The target was a lipoyl-binding domain-containing protein from Planctomycetaceae. Its binding site was a largely nonpolar surface formed by loops and an exposed strand edge, and the binder was a 93-residue minibinder.

Target sequence: MPRHFPTEPDFNPQETTALTAPHPGIDPAVEISGEITAWYLRNSEEFAAGDLLYQITWPGLVIDVSAETSGLLVRILAKLRDPVEPGQQVALVQLTNTI

Starting binder: SLSPEEVAWYIFMAHILKYAVENGGEFVLGDVRLKIKKSDSREVKKRKMAKAARENPEFREFFYVVLKLFRENDYPEFRALKKFMEEVEELLQ

Here is the predicted structure of the unmutated complex.
Amino acid sequence: MPRHFPTEPDFNPQETTALTAPHPGIDPAVEISGEITAWYLRNSEEFAAGDLLYQITWPGLVIDVSAETSGLLVRILAKLRDPVEPGQQVALVQLTNTI
Amino acid sequence: SLSPEEVAWYIFMAHILKYAVENGGEFVLGDVRLKIKKSDSREVKKRKMAKAARENPEFREFFYVVLKLFRENDYPEFRALKKFMEEVEELLQ
């Protein structure tokens, strides 16, 4: 039975922070561009620690990025198929536990 | 022997492989896709890489060229990956 819930969480922008694209571990002086190849959540959806958030593809490397803590996905900034650089802001989130 | 351009390409791809082994990710080389999860144990990661080398001639060639480069040169940033790949090589015996 599919799960249907209200999708209007009590949005409280008490503490909004950015998620940034991971650095793929190459020489920082080498410019590299990746691409958002999947989003596993939509705006206003909650997530738990360990949940997949998005996929980014670099030359030779596909990374699924997981949540480190629970939170709320407030807004996607780098959309599907957008080019991204390491450290670029990809989403705004509200985190429930940052330690 | 390898041209300077070829060495640079192998070293670039070695950095990518290092990232996938250390942090998880899908290493892509032509049609080869080696998917390593961050949650995989070291032993599972080694078995996945060994499987890729046994089954895919392109990845096997890449693996041995990179390992040869690591043996012929001292790359401090690759010491852990070299040891990992030497352990994978033992599984290929």

In the starting model, the binder's first helix laid Phe12 against target Ile26 and Pro59, Ile16 against target Gly60 and Leu61, and Tyr19 against target Pro24, Leu61 and Ile63. On the binder's first strand, Glu26 and Val28 formed backbone hydrogen bonds with target Val62 and Gly60, respectively, and packed against those same residues.

All structures and binding effects here were computed, and only experiments could confirm them. Each candidate was built on the best design up to that point, called the parent sequence, and compared with it.

## Candidate 1: V28L and R33I

V28L with R33I was predicted to impair binding severely. Binder Val28 had bonded to and packed against target Gly60, while Arg33 on the second strand only grazed target Val62. Leucine lacks valine's strand-favoring β-branch, and isoleucine removed a charge, but without a reliable model of the complex neither could be singled out.

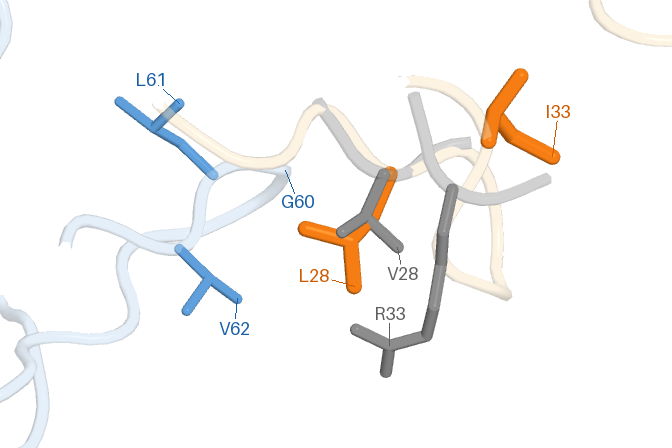
V28L and R33I near target Gly60, Leu61 and Val62, with old side chains gray, new ones orange and target residues blue. Here and below, any dashes link polar atoms that lie close in one sampled model; the text goes by what most predictions agree on, which may be fewer bonds.

## Candidate 2: F12N and E26K

A large predicted loss of binding followed F12N and E26K. No dependable binding arrangement emerged. Small, polar asparagine was probably a poor substitute for the ring that had covered target Ile26 and Pro59, although lysine also reversed the binder's charge beside target Val62.

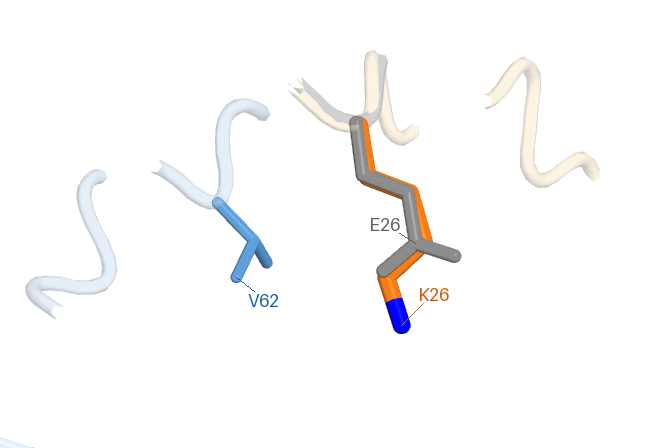
E26K beside target Val62.

## Candidate 3: I16M and D31P

Together, I16M and D31P were predicted to improve binding greatly. Binder Met16 kept isoleucine's contacts with target Gly60 and Leu61 and also reached target Pro24 and Ile26, while binder Met13 began packing against target Gly60. Methionine's longer, flexible side chain plausibly filled this nonpolar patch better.

Binder position 31, in a loop, made no lasting target contact before or after, though proline may have helped by stiffening that loop. Both mutations were carried into the new parent sequence.

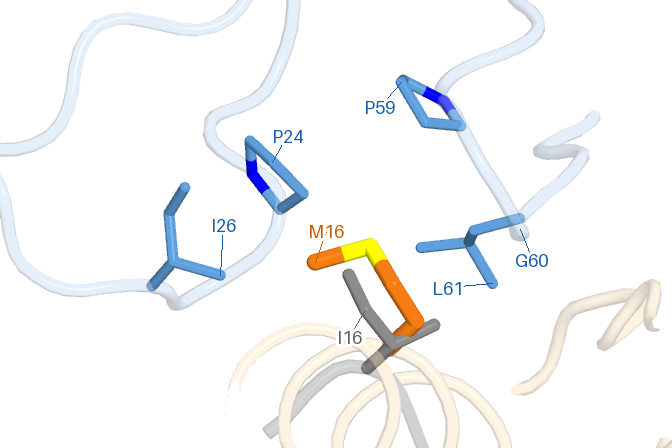
I16M among target Pro24, Ile26, Pro59, Gly60 and Leu61.

## Candidate 4: Y19R and R33Y

The pairing of Y19R and R33Y was predicted to impair binding sharply. Binder Arg19 still lay against target Pro24, Leu61 and Ile63, but it put a charge on a nonpolar surface, a likely cost. Binder Tyr33 gave up arginine's faint touch on target Val62, and Met16 lost its packing on target Gly60. The parent sequence was kept.

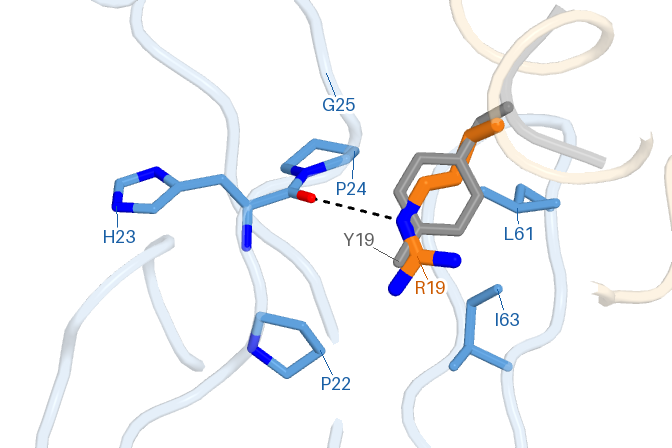
Y19R with target Pro22, His23, Pro24, Gly25, Leu61 and Ile63.

## Candidate 5: Y19N and E26K

With Y19N and E26K, predicted binding was much weaker. Binder Asn19 hydrogen-bonded to the backbone of target Pro24, but of tyrosine's packing partners it retained only Leu61. Binder Lys26 kept the backbone bond to target Val62 and added packing there. The new contacts apparently could not offset the missing ring, the reversed charge, or both.

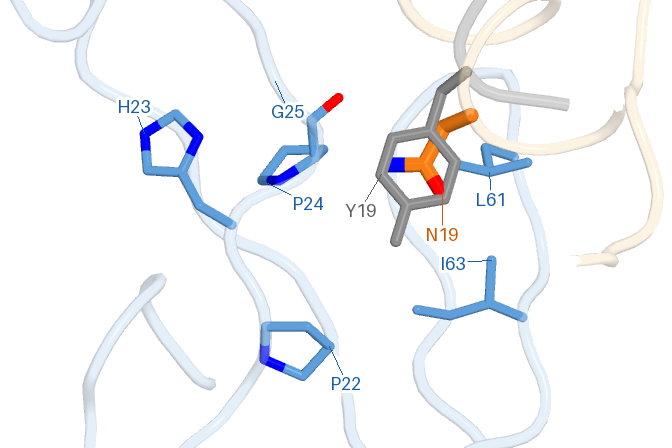
Y19N with target Pro22, His23, Pro24, Gly25, Leu61 and Ile63.

## Candidate 6: A20D and F27I

A20D and F27I were predicted to impair binding heavily. In the parent sequence, Ala20 on the helix had brushed target Leu61, and Phe27 on the strand had brushed target Gly60. The candidate could not be placed with confidence. Aspartate may have been costly so near a leucine, but its effect was not separable from that of F27I.

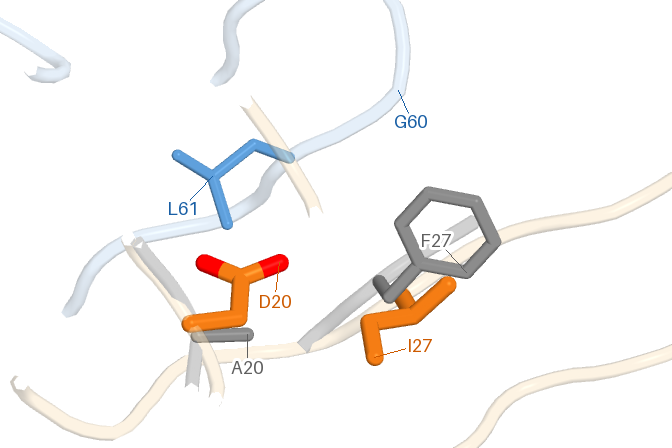
F27I and A20D near target Gly60 and Leu61, with the candidate overlaid on the parent's pose.

## Candidate 7: E26D and R33Y

Predicted binding was essentially unchanged by E26D and R33Y. Binder Asp26 preserved both the negative charge and the backbone bond to target Val62, while Tyr33 again had no stable target contact. The tolerance of R33Y here pointed to Y19R as the main problem in candidate 4. Neither mutation was adopted.

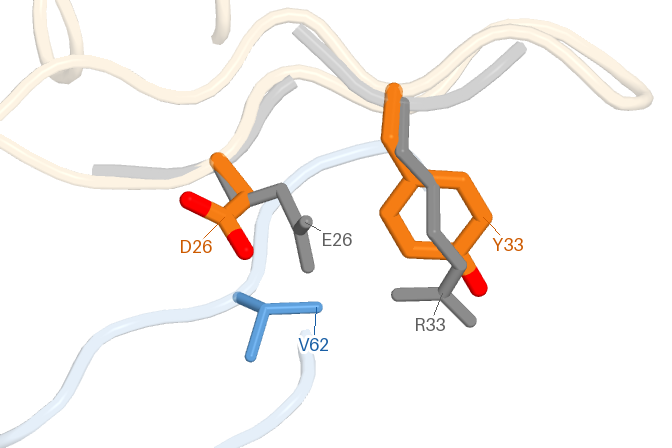
E26D and R33Y near target Val62.

## Candidate 8: M16V and E26Y

Combining M16V with E26Y was predicted to impair binding greatly, and the modelled complex was too uncertain to read. Valine was probably too short to span target Pro24, Ile26, Gly60 and Leu61 as binder Met16 had. Tyrosine simultaneously replaced the binder's acidic residue beside target Val62, so either could have been responsible.

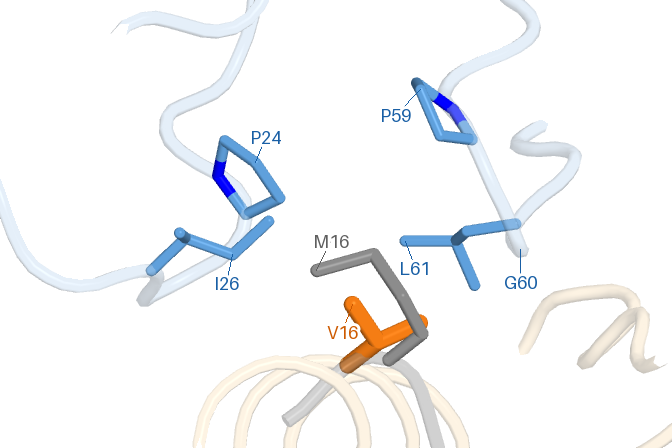
M16V among target Pro24, Ile26, Pro59, Gly60 and Leu61.

## Candidate 9: G25W and E26Q

For G25W with E26Q, the prediction was a steep fall in binding. Binder Gly25, on the first strand, had only skimmed target Leu61 and Val62, whereas tryptophan packed against Leu61 and Ile63. Binder Tyr19 lost target Ile63 and Met16 lost target Gly60, suggesting that the bulky ring crowded the helix. Binder Gln26 kept the backbone bond and packed on target Val62, but lacked the negative charge.

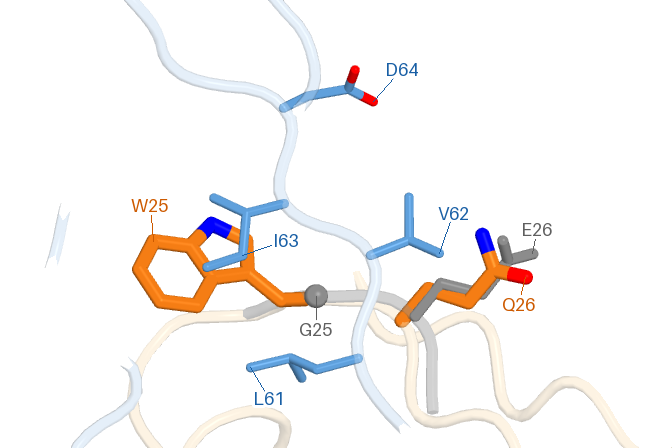
E26Q and G25W beside target Leu61, Val62, Ile63 and Asp64.

## Candidate 10: H15Y and F27A

H15Y and F27A made little difference to predicted binding. On the binder helix, Tyr15 extended histidine's packing on target Ile26 to target Gly25. Binder Ala27 lightly touched target Gly60 and Leu61. Unless the two effects cancelled, the ring at binder position 27 contributed little. The parent sequence stayed in place.

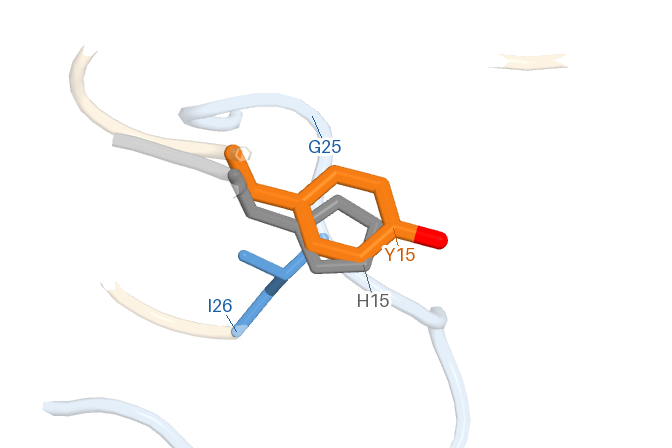
H15Y next to target Gly25 and Ile26.

## Candidate 11: E26R and F27Q

E26R together with F27Q was predicted to impair binding substantially. No trustworthy complex was obtained, leaving the fate of the backbone bond to target Val62 unknown. Since binder position 27 had tolerated alanine and only skimmed target Gly60, charge reversal at binder position 26 was the likelier cause.

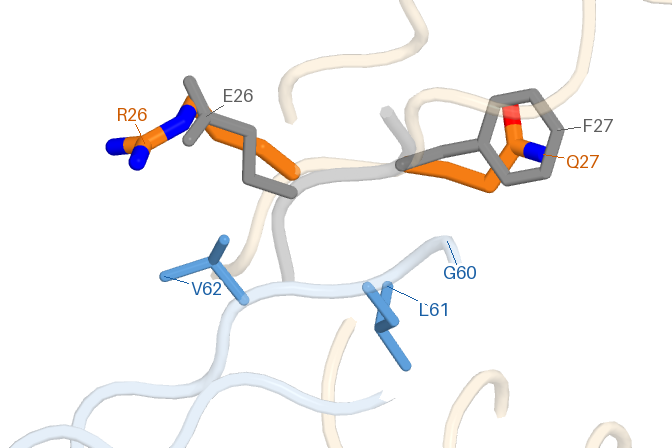
E26R and F27Q near target Gly60, Leu61 and Val62.

## Candidate 12: M13R and F27Y

Binding was predicted to stay about the same with M13R and F27Y, which were not retained. Binder Met13 had packed on target Gly60, whereas arginine merely grazed Pro59 and Gly60. Binder Tyr27 had only glancing contact with target Gly60 and Leu61. Binder Met16 also lost its packing on target Gly60, so that loss alone seemed insufficient to explain a poor outcome elsewhere.

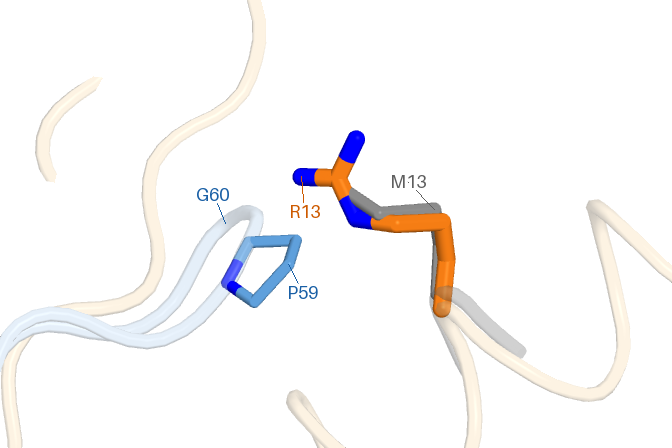
M13R near target Pro59 and Gly60.

## Candidate 13: Y19V and F27T

Y19V and F27T were predicted to impair binding. Binder Val19 reached target Leu61 but not Pro24 or Ile63, and Met16 no longer packed on target Gly60. Binder Thr27, like phenylalanine, hardly touched target Gly60. Nonpolar character alone appeared insufficient at position 19, where valine covered less surface than tyrosine.

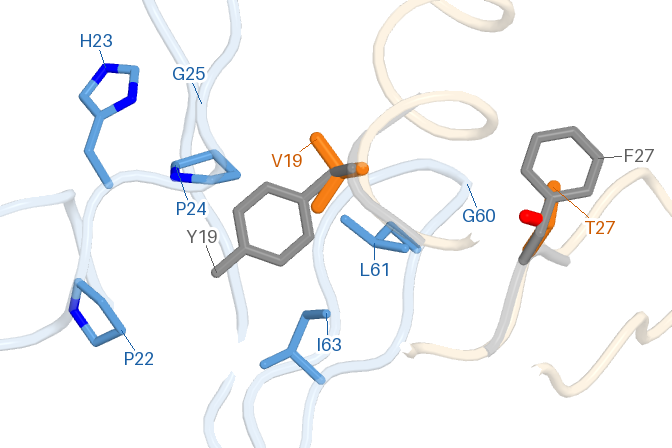
Y19V and F27T with target Pro22, His23, Pro24, Gly25, Gly60, Leu61 and Ile63.

## Candidate 14: H15N and M16I

A pronounced drop in predicted binding came with H15N and M16I. Binder Asn15 still packed on target Ile26. The restored Ile16 contacted target Ile26, Gly60 and Leu61 but missed Pro24. Binder Met13 lost target Gly60, while Tyr19 picked up target His23. Because Pro31 was still present, the result supported a role for methionine in candidate 3, though H15N may have shared in the loss.

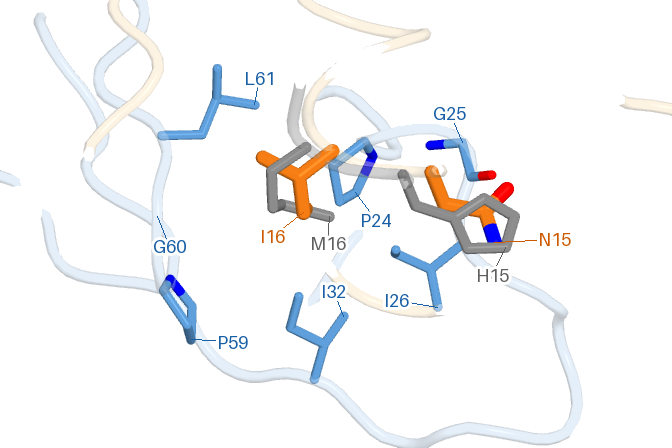
M16I and H15N with target Pro24, Gly25, Ile26, Ile32, Pro59, Gly60 and Leu61.

## Candidate 15: Y19F and F27M

The mutations Y19F and F27M were predicted to impair binding. Binder Phe19 retained packing on target Pro24, Leu61 and Ile63, Met27 brushed target Gly60 and Leu61, and Met16 lost target Gly60. These contacts did not explain the decline well. Tyrosine's hydroxyl may have mattered, although no hydrogen bond from it had been identified.

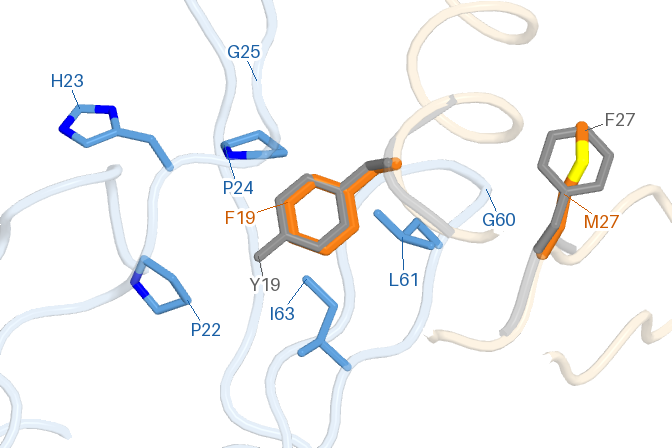
Y19F and F27M with target Pro22, His23, Pro24, Gly25, Gly60, Leu61 and Ile63.

## Candidate 16: G25A and F27Y

G25A with F27Y left predicted binding roughly level. Binder Ala25 turned glycine's faint contact with target Leu61 into packing, and Tyr27 again stayed marginal to target Gly60 and Leu61. There seemed to be room for a methyl group at binder position 25, but no clear reward, and the parent sequence was unchanged.

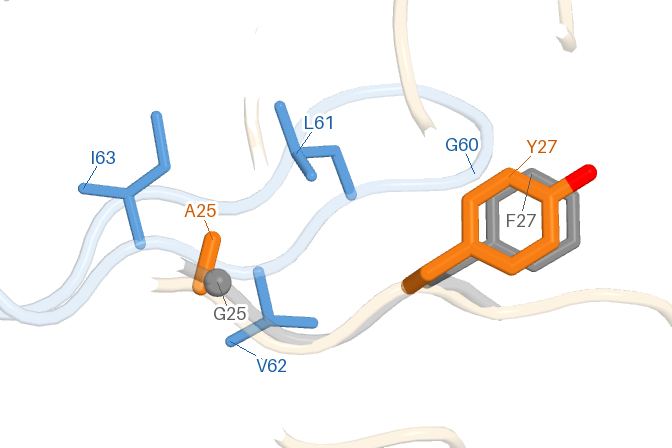
G25A and F27Y beside target Gly60, Leu61, Val62 and Ile63.

## Candidate 17: E26G and F27Y

E26G and F27Y were predicted to impair binding drastically, with no credible placement on the target. F27Y had been tolerated in candidates 12 and 16, which implicated E26G. Glycine removed the acidic side chain and may also have loosened the binder strand where it bonded to target Val62.

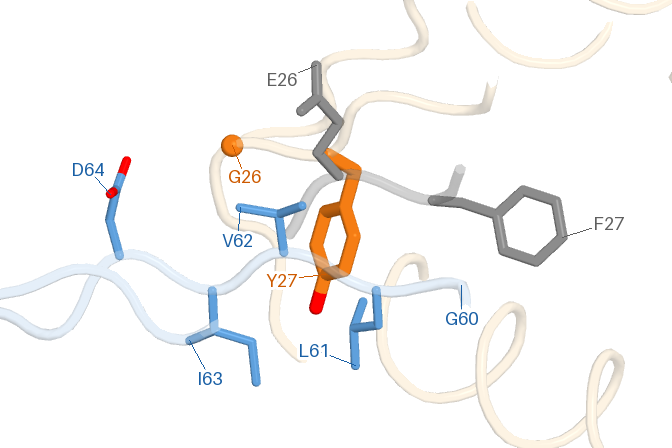
E26G and F27Y near target Gly60, Leu61, Val62, Ile63 and Asp64, with the candidate overlaid on the parent's pose.

## Candidate 18: W9F and V28F

W9F and V28F were predicted to improve binding. Binder Phe28 kept valine's backbone bond and packing with target Gly60, and its ring also reached target Thr57, Leu61 and Val62. Binder position 9, on the helix, had no persistent target contact with either side chain.

The broader packing made V28F the likelier contributor, though it was not tested alone. Given the result with leucine in candidate 1, a flat ring may have mattered more than simple enlargement. Both mutations entered the parent sequence.

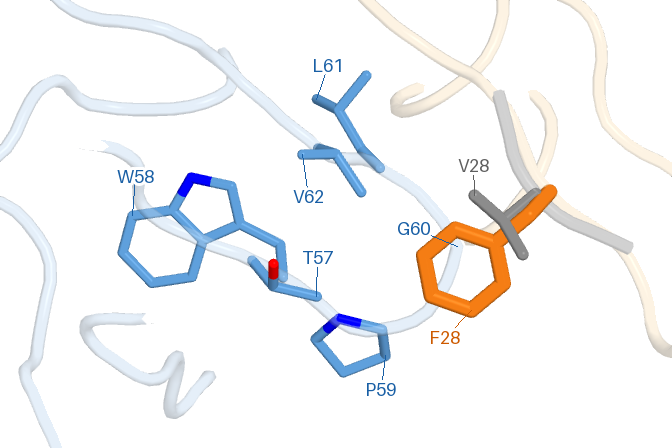
V28F with target Thr57, Trp58, Pro59, Gly60, Leu61 and Val62.

## Candidate 19: A20N and E26P

A20N with E26P was predicted to impair binding by a wide margin, and the complex had no well-defined arrangement. Proline lacks a backbone NH and distorts strands, so it probably disrupted pairing with target Val62, besides removing the charge. Asparagine also introduced a polar group where binder Ala20 had brushed target Leu61.

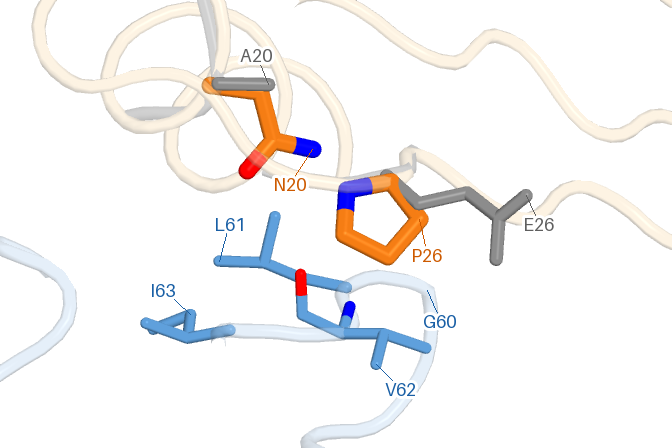
E26P and A20N near target Gly60, Leu61, Val62 and Ile63, with the candidate overlaid on the parent's pose.

## The resulting design

Candidate 18 was the best overall. It carried W9F, I16M, V28F and D31P, had a confidently modelled interface, and was predicted to bind far better than the starting binder.

Final binder: SLSPEEVAFYIFMAHMLKYAVENGGEFFLGPVRLKIKKSDSREVKKRKMAKAARENPEFREFFYVVLKLFRENDYPEFRALKKFMEEVEELLQ

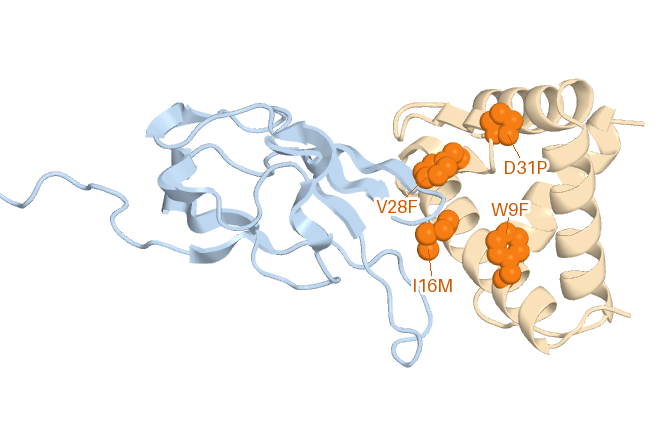
The whole final complex, with the target pale blue, the binder pale orange and side chains that differ from the start shown as orange spheres.

## What the predictions favored

The predictions favored broad nonpolar packing from the binder helix. In the final model, Phe12 covered target Ile26, Ile32 and Pro59, flexible Met16 spanned target Pro24, Gly60 and Leu61, and Tyr19 lay across target Pro24, Leu61 and Ile63. Binder His15 packed on target Gly25 and Ile26 and hydrogen-bonded to the backbone of target Gly25. Binder Met13 rested on target Gly60 but appeared replaceable.

On the binder strand, they favored backbone bonds from positions 26 and 28 to target Val62 and Gly60, with an aromatic ring at 28 and an acidic residue at 26. Every candidate without glutamate or aspartate at 26 fared much worse, although no salt bridge was identified to explain this. Small residues suited binder positions 20 and 25, while 27 accepted alanine or tyrosine.

The changes to avoid, by these predictions, were shorter side chains at binder position 16, replacement of Tyr19, polar residues at 12 or 20, bulk at 25, and loss of the acid at 26. All mutations were made in pairs, so these preferences remained inferences, best supported where several candidates agreed.